# Side-chain replacements in a minibinder against Thalassomonas cytochrome c

The chemical problem at this site is that the greasy groups sit among charged ones. The target, a cytochrome c from Thalassomonas, presents helices carrying leucine and isoleucine alongside lysine, arginine, glutamate and histidine. A binder has to cover the hydrocarbon while accommodating its polar neighbors.

Target sequence: MNKWLLFVLTAIALPGYCHAEQPETEQRQQLFQQIEGNTERLEDIIDQQDWQQVSTMALKLEQDVILLKKLFPQSSKGEWRSKEKIWHDWENFEHKLTLWSISFKRIATTSQSKNHRQVIKAFDSATLSCRACHMQYRSLW

Starting 77-residue minibinder: SEFTPIEDLLVILTELEENAEDDDDDDEPTEEDMEAAREMPNAAEAGDPMAELAKRVKAMSPKARQVLINKLVRKVQ

The two are predicted to dock like this:
């Protein structure tokens, strides 16, 4: 029996692990880490004044935050199991995620001016939006 | 790609929220605040100067600004 064929059959026999749906919490945490990493890359791209790449990365980050919003459980938004005020404020949290996505869109739009100071200001606003939402709603992450 | 007047107003409102301390104030929005919250999206879409809209939102109570944010976000979604 060929060792190479056994590895192929083993890989095929585990498609459930490769295609297993991750819990939405784990998917959210992974996407958030991707957003944080790309935000750091965006800061470097801004410092290099590569305005086309600033726009491209900022628009990607906007879409990633929109996707992140969809990964929070929709069926549990009104469910009450504990004293957690956060589930009562779910609409406000969803709105803050939308505002965060808009802050990245503003970076992309602002980069069209090729004004480094204005782009840095828009970038700082986007990082403040991330930090404020994460700190206020920490238990949802 | 392009920012609408609604999105511009949202950015102003979120910057005010980012700079705000925790609001222990129990102030309910006045009827005038609620009327402003109803009319402000129309004023932005009508092309009113954003500097004037910024002054008007800064004068609103924190609760009225939150009502306005919610209205504007619904228009964007």
């Amino acid at each position: 029996m060929n060792k190479w064929l056994l590895f192929v059959l083993t890989a095929i026999a585990l498609p459930g692990y490769c295609h297993a749906e991750q819990p939405e919490t784990e998917q959210r945490q992974q996407l958030f880490q991707q957003i944080e990493g790309n935000t750091e890359r965006l800061e470097d791209i801004i410092d290099q004044q590569d305005w086309q790449q600033v726009s491209t990365m900022a628009l990607k980050l906007e879409q990633d935050v929109i996707l992140l919003k969809k990964l929070f459980p929709q069926s549990s938004k009104g469910e009450w199991r504990s004293k957690e005020k956060i589930w009562h404020d779910w609409e406000n949290f969803e709105h803050k995620l939308t505002l965060w996505s808009i802050s990245f869109k503003r970076i992309a739009t602002t980069s069209q001016s090729k004004n480094h100071r204005q782009v840095i200001k828009a970038f700082d606003s986007a990082t403040l939006s991330c930090r404020a939402c994460h700190m206020q709603y920490r238990s949802l992450w | 790609s392009e920012f609408t007047p609604i999105e511009d107003l949202l950015v102003i409102l979120t910057e005010l929220e980012e700079n705000a301390e925790d609001d222990d104030d129990d102030d309910e929005p006045t009827e005038e605040d609620m009327e402003a919250a109803r009319e402000m999206p129309n004023a932005a879409e009508a092309g009113d100067p954003m500097a004037e809209l910024a002054k008007r939102v800064k004068a609103m109570s924190p609760k009225a600004r939150q009502v306005l944010i919610n209205k504007l976000v619904r228009k964007v979604q």

All structures and outcomes here are model predictions, so experiments could show something different.

At the start, the binder's Phe3, in the N-terminal loop, rests on target Ile102, Lys105 and Arg106. Its helix 1 meets target Leu99, Lys105 and Arg106, while its helix 4 meets Glu91, His95, Thr98 and Leu99. Every replacement is made in the binder, and each variant is built on and compared with the best design so far.

## Valine 11 to methionine, glutamate 17 to arginine

These two helix 1 replacements together appear favorable to predicted binding. Val11 touches target Arg106, whereas the longer, flexible Met11 also reaches Ile102, a suitable nonpolar partner. Glu17 has no consistent contact, and Arg17 only grazes target Leu99. The added packing is a plausible cause, though the pair cannot be separated. Both are carried forward.

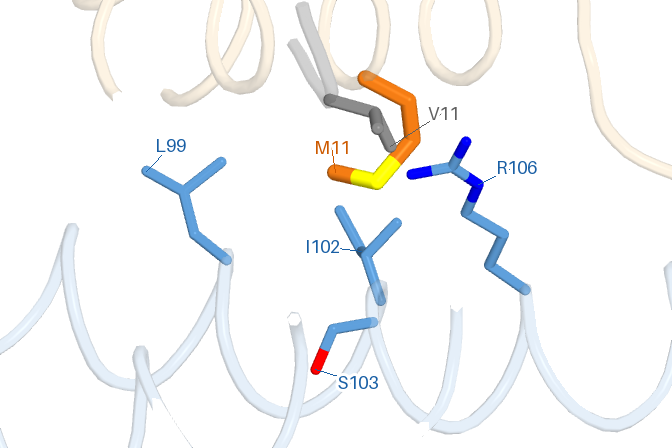
Valine 11 to methionine near target Leu99, Ile102, Ser103 and Arg106, with the old side chain gray, the new one orange and target residues blue. In every panel, a dashed line is a polar contact in that particular model; the text counts only contacts that most of the models share.

## Methionine 11 to glutamate

Set against the best design so far, this variant is a much weaker predicted binder. Met11 lies against target Ile102 and Arg106, but with glutamate the binder has no reliable placement. Pairing with the arginine is conceivable, yet putting a carboxylate against isoleucine probably costs too much. Met11 stays.

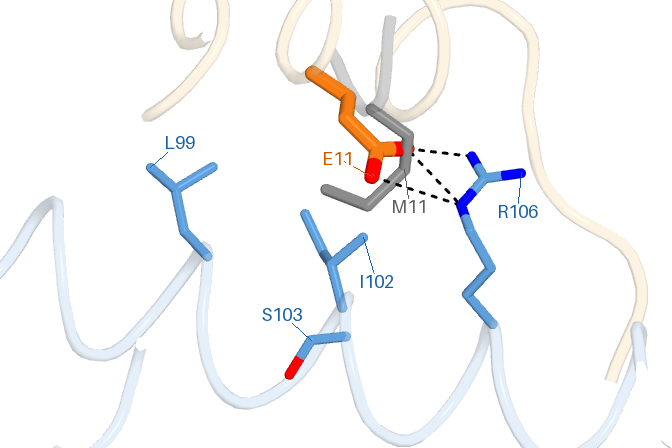
Methionine 11 to glutamate, with target Leu99, Ile102, Ser103 and Arg106.

## Arginine 74 to serine

The serine variant loses predicted affinity. Arg74, on helix 4, forms a salt bridge with target Glu91, and with serine the docking becomes uncertain. Serine may be too short to reach a polar partner here, and it is not kept.

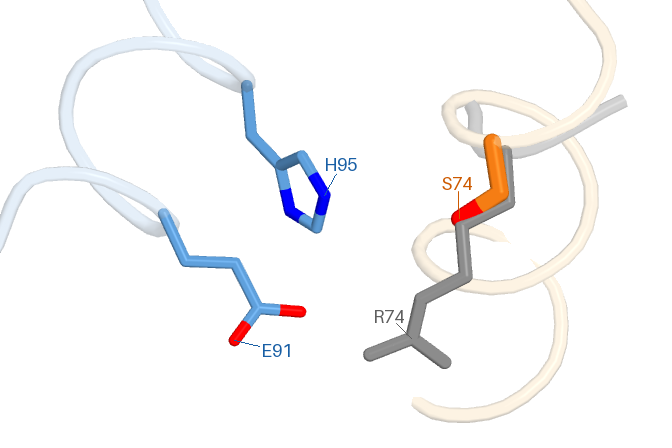
Arginine 74 to serine, with target Glu91 and His95.

## Arginine 74 to glutamate

This charge reversal is predicted to favor complex formation strongly. The salt bridge to target Glu91 gives way to a close approach of like charges, but Glu74 also hydrogen-bonds to target His95. That bond may outweigh the repulsion, although the contacts hardly account for so large a gain. Glu74 joins Met11 and Arg17 in the best design so far.

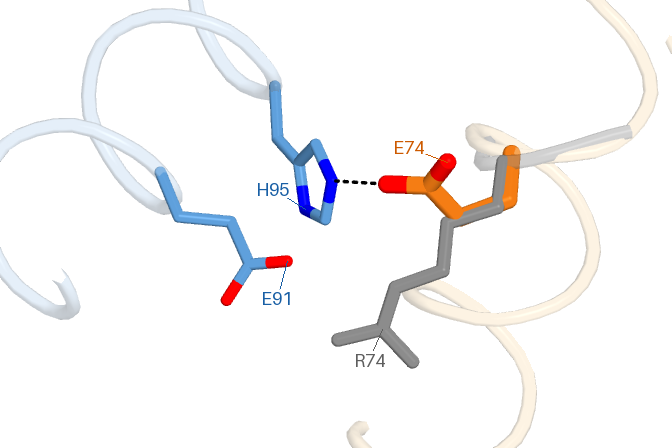
Arginine 74 to glutamate, with target Glu91 and His95.

## Asparagine 70 to glycine

Glycine at this helix 4 position looks very unfavorable to modelled binding. Asn70 packs against target His95, which Gly70 scarcely reaches. The binder's Gln77 also loses its packing on target Thr98, while its Glu15 gains a salt bridge to Arg106. Glycine probably leaves a gap and may loosen the helix, so Asn70 stays.

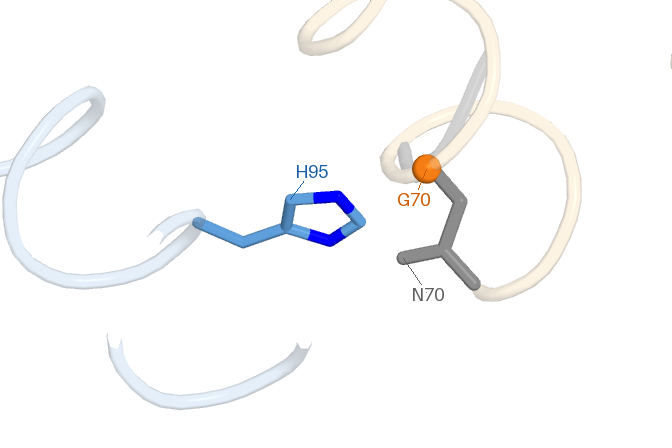
Asparagine 70 to glycine, with target His95.

## Leucine 10 to alanine, valine 73 to arginine

This double variant is computed to bind far more weakly than the best design so far. Leu10 on helix 1 and Val73 on helix 4 both cover target Leu99, and Val73 also touches His95 and Thr98. The variant finds no dependable arrangement. Alanine removes hydrocarbon and arginine brings bulk and charge, so either could spoil this patch. Neither is kept.

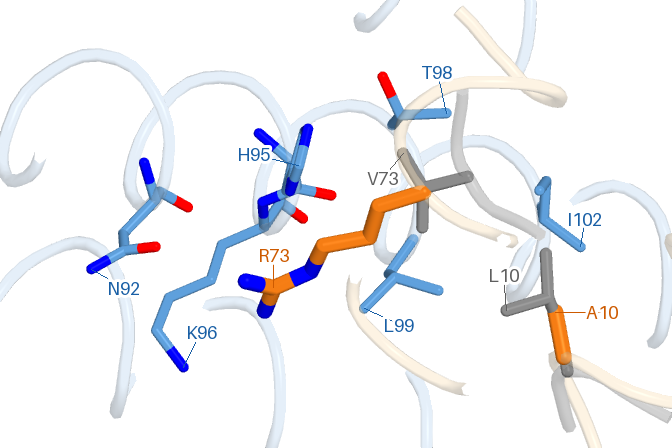
Valine 73 to arginine and leucine 10 to alanine, laid onto the earlier design's pose, with target Asn92, His95, Lys96, Thr98, Leu99 and Ile102.

## Methionine 11 to isoleucine, arginine 17 to glutamate

With these replacements, the binder loses a great deal of predicted affinity. Ile11 keeps target Arg106 but misses Ile102, as the binder's Phe3 and Glu7 now do too, and the backbone bond from its Glu2 to target Lys105 disappears. Glu17 removes Arg17's like-charge approach to target Lys96 but finds no steady partner.

New links from binder Glu15 to target Arg106 and binder Glu18 to target Ser125 evidently do not compensate. Uncovering Ile102 is a plausible cause, though either replacement could contribute. Both are dropped.

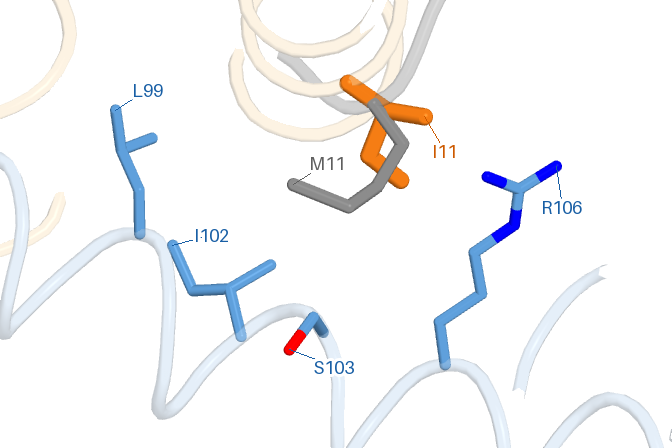
Methionine 11 to isoleucine, with target Leu99, Ile102, Ser103 and Arg106.

## Leucine 10 to valine, threonine 14 to glutamine

The model suggests that this helix 1 pair strongly disfavors complex formation. Val10 touches target Ile102 instead of Leu99, while Gln14 stays on Leu99 as threonine does. Again the binder's Phe3 and Glu7 leave Ile102, and its Glu2 loses the bond to Lys105. Binder Glu18 gains target Ser125 and binder Val76 gains Thr98, which suggests that the interface shifts into a poorer fit. Leu10 and Thr14 remain.

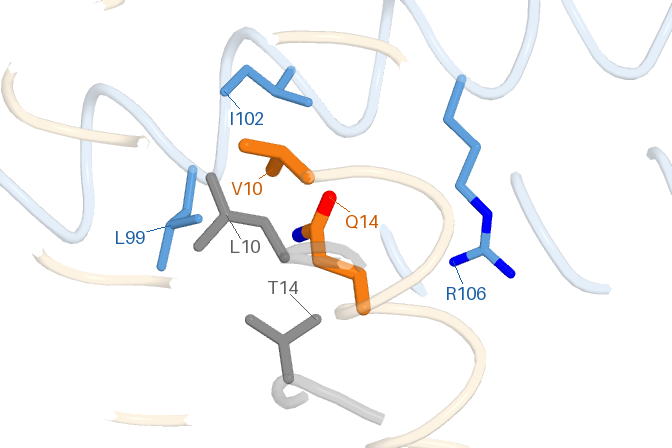
Leucine 10 to valine and threonine 14 to glutamine, with target Leu99, Ile102 and Arg106.

## Valine 76 to glutamine

It seems that glutamine here is highly unfavorable to predicted binding. Val76, on helix 4, only brushes target Thr98 and Ile102, yet the variant cannot be placed with confidence. Such light contacts explain little, though there may be limited room for a larger side chain. Val76 stays.

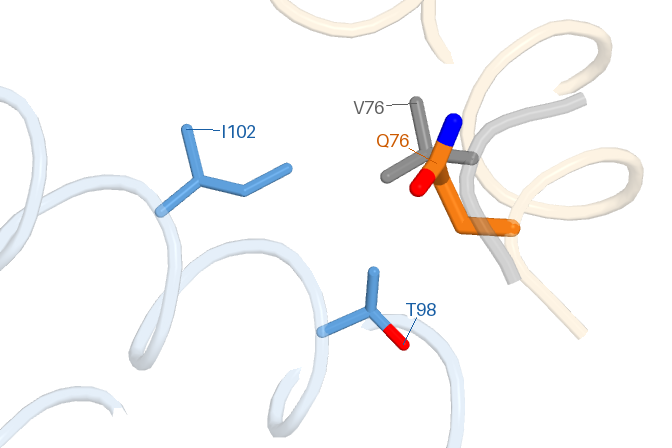
Valine 76 to glutamine, with target Thr98 and Ile102.

## Glutamate 15 to histidine, glutamine 77 to methionine

Compared with the best design so far, this variant is expected to be a far weaker binder. Glu15 on helix 1 forms a salt bridge with target Lys121, and the terminal Gln77 packs against and hydrogen-bonds to target Thr98. The variant's position is unresolved. Histidine gives up the negative charge and methionine the amide, so either loss could matter. Neither is adopted.

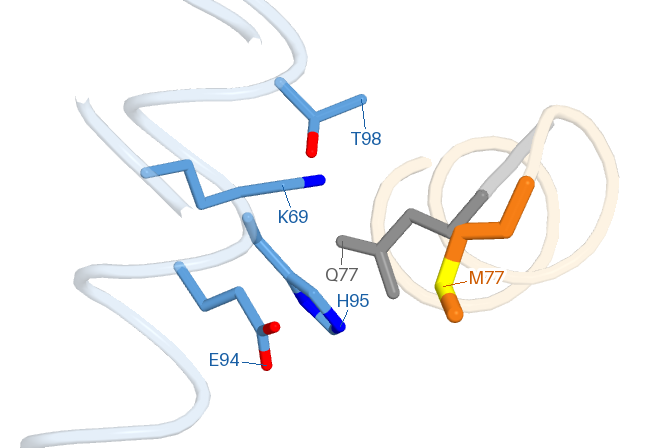
Glutamine 77 to methionine, laid onto the earlier design's pose, with target Lys69, Glu94, His95 and Thr98.

## Methionine 11 to threonine

The threonine variant loses modelled affinity. Thr11 retains target Arg106 but not Ile102, which the binder's Phe3 and Glu7 also leave. Hydrogen bonds appear from the binder's Ser1 backbone to target Thr109 and from its Glu18 to Ser125. Valine, isoleucine and threonine all branch near the backbone and all miss Ile102, suggesting that methionine's reach is what counts. Met11 stays.

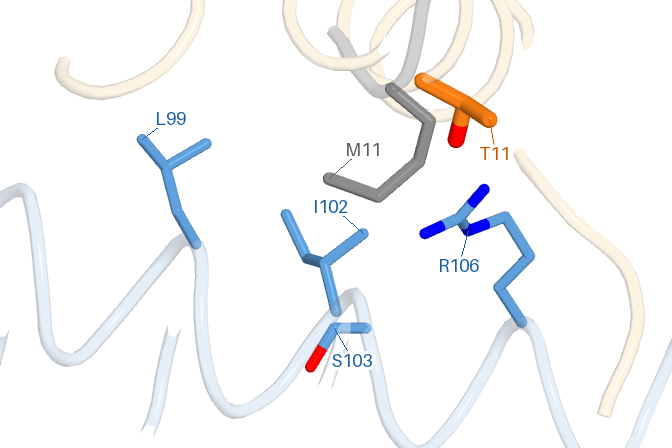
Methionine 11 to threonine, with target Leu99, Ile102, Ser103 and Arg106.

## Glutamate 7 to methionine

This helix 1 replacement is computed to work heavily against complex formation. Glu7 packs against target Ile102 and Lys105 while pairing with the lysine's charge. With methionine, no trustworthy complex emerges. Methionine could supply packing but no salt bridge, so the charge probably matters. Glu7 is retained.

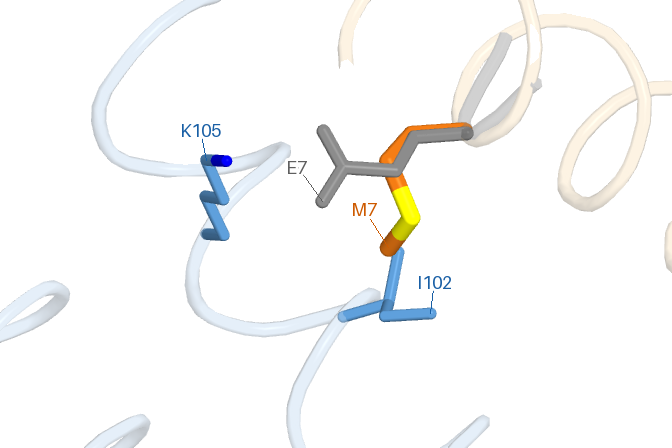
Glutamate 7 to methionine, laid onto the earlier design's pose, with target Ile102 and Lys105.

## Glutamate 18 to leucine, asparagine 70 to threonine

Placed in the best design so far, this pair appears very unfavorable to predicted binding. Glu18 on helix 1 skims target Ser125, Leu128 and Ser129, while Leu18 skims only Leu128. Thr70 still packs against target His95. The binder's Ser1 gains a backbone bond to target Thr109, and its Gln77 loses packing on Thr98, as happens with Gly70. These modest changes leave the size of the loss unexplained. Both replacements are discarded.

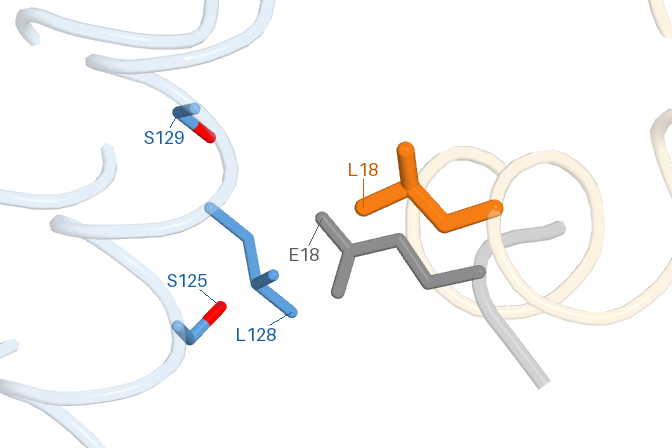
Glutamate 18 to leucine, with target Ser125, Leu128 and Ser129.

## Glutamate 18 to asparagine, valine 73 to isoleucine

This variant is predicted to bind about as well as the best design so far. Asn18 keeps only a faint contact with target Leu128, and Ile73 covers the same His95, Thr98 and Leu99 as valine, although the binder's Thr14 slips off Leu99. Preserving branched hydrocarbon at 73 may explain the tolerance, but opposing effects could also cancel. The pair is not carried forward.

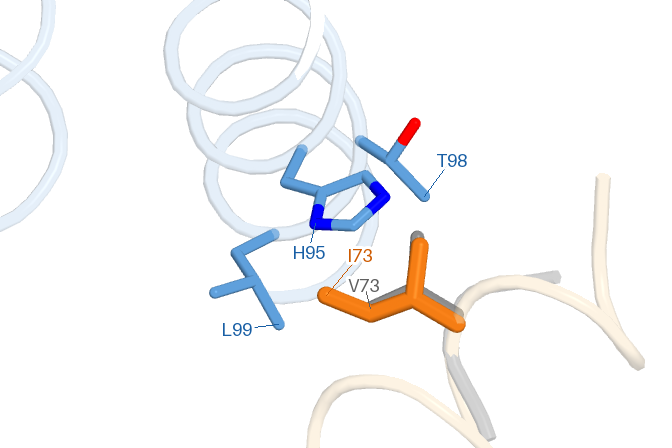
Valine 73 to isoleucine, with target His95, Thr98 and Leu99.

## Methionine 11 to glutamate, with Glu74 present

Here the Glu11 variant loses much of its predicted affinity. As in the Arg74 background, methionine's packing against target Ile102 and Arg106 gives way to an uncertain placement. The repeat supports the inference that a carboxylate suits this spot poorly, and Met11 stays.

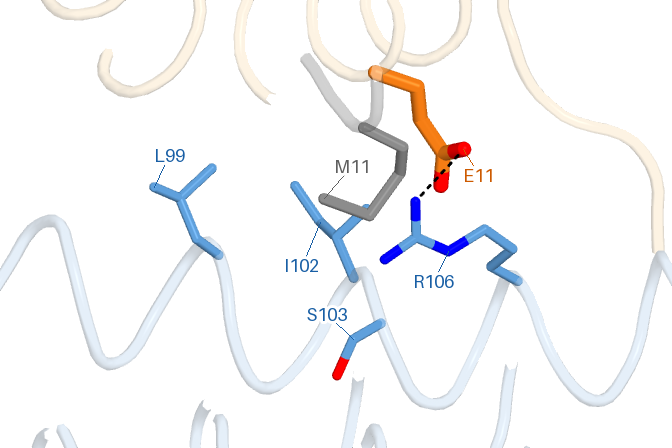
Methionine 11 to glutamate, with target Leu99, Ile102, Ser103 and Arg106.

## Valine 76 to phenylalanine

Phenylalanine here is expected to disfavor complex formation strongly. Valine's light touch on target Thr98 and Ile102 is replaced by no convincing binding mode. Since both polar glutamine and nonpolar phenylalanine fare badly, size or shape seems a likelier problem than polarity. Val76 remains.

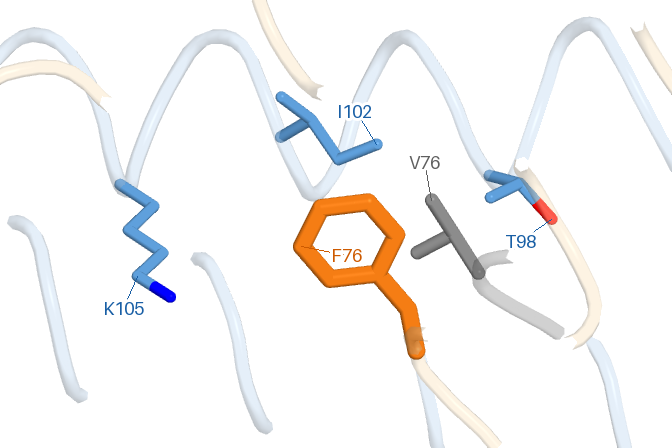
Valine 76 to phenylalanine, with target Thr98, Ile102 and Lys105.

## Glutamate 2 to arginine

This reversal in the N-terminal loop seems highly unfavorable to computed binding. Both residues make the same backbone hydrogen bond to target Lys105, so the contacts do not explain it. Positive charge near target Lys105 and Arg106 is one possible cause. Glu2 is kept.

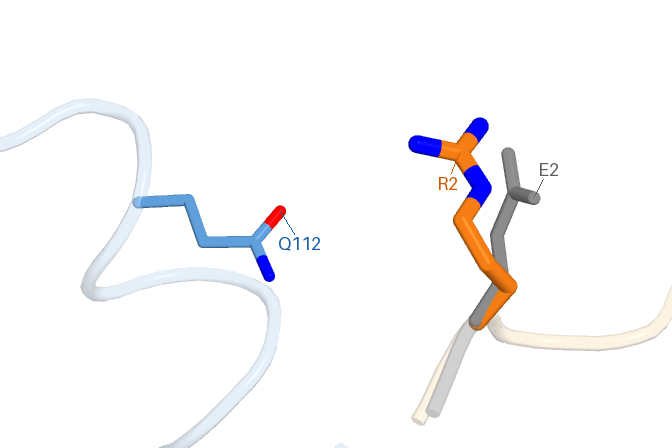
Glutamate 2 to arginine, with target Gln112.

## Phenylalanine 3 to methionine

Set against the best design so far, this variant is a stronger predicted binder. Phe3 packs against target Ile102, Lys105, Arg106 and Thr109, and Met3 keeps all but Ile102. The binder's Ser1 gains a backbone bond to target Thr109, and its Glu15 a salt bridge to Arg106. A flexible chain may let the loop settle better while Met11 covers Ile102, though both new links also occur in poorer variants. Met3 is carried forward.

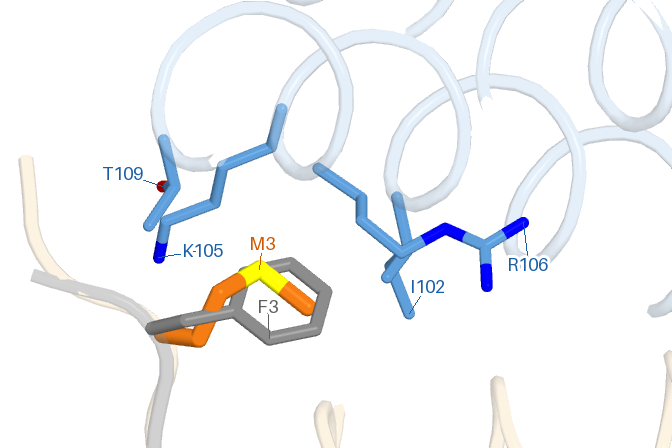
Phenylalanine 3 to methionine, with target Ile102, Lys105, Arg106 and Thr109.

## Glutamate 74 to methionine, valine 76 to isoleucine

With this helix 4 pair, the binder loses predicted affinity. Met74 removes the like-charge approach to target Glu91 but also the hydrogen bond to His95, and merely grazes both. Ile76 packs against target Thr98, while the binder's Gln77 loses its packing there and its Thr14 leaves Leu99. The missing bond or crowding at 76 could be responsible. Neither replacement is kept.

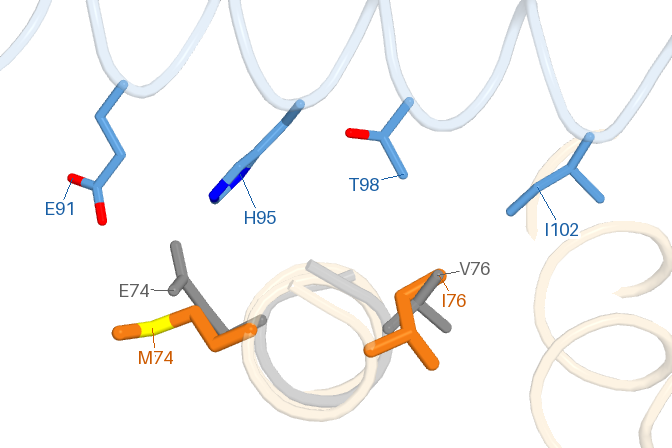
Glutamate 74 to methionine and valine 76 to isoleucine, with target Glu91, His95, Thr98 and Ile102.

## What this target wants from a binder

The best design overall carries Met3, Met11, Arg17 and Glu74. It is predicted to bind far better than the start, with a confidently modelled interface.

Final sequence: SEMTPIEDLLMILTELRENAEDDDDDDEPTEEDMEAAREMPNAAEAGDPMAELAKRVKAMSPKARQVLINKLVEKVQ

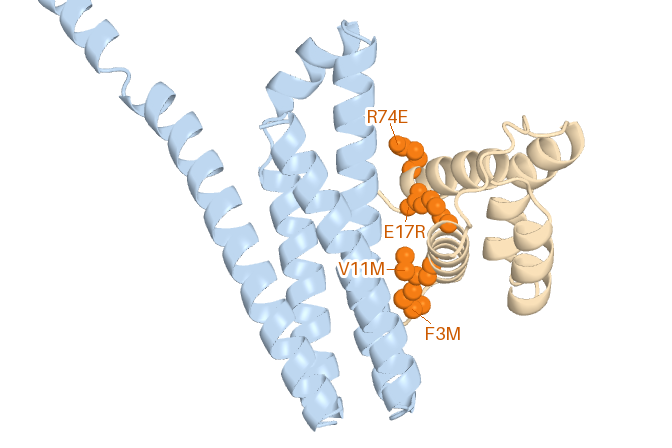
The whole final complex, with the target pale blue, the binder pale orange and side chains that differ from the start as orange spheres.

The predictions favor nonpolar cover over target Leu99 and Ile102. In the binder, that means Leu10, valine or perhaps isoleucine at 73, and a long, flexible methionine at 11, with Thr14 assisting. Methionine also suits position 3, where it lies against target Lys105, Arg106 and Thr109.

Around that center, they favor binder Glu7 paired with target Lys105, Asn70 resting on His95, and Glu74 hydrogen-bonded to His95 despite nearby Glu91. Binder Glu15 on target Arg106 and Gln77 on Thr98 complete the rim, though they are only tested together. Arg17's own contribution is unresolved.

They disfavor glutamate or threonine at binder position 11, arginine at 2, methionine at 7, glycine at 70, serine at 74, and glutamine or phenylalanine at 76. Variants that shorten Leu10 also fare badly, always with a second replacement. New polar contacts at the edge do not rescue any variant that gives up the central packing.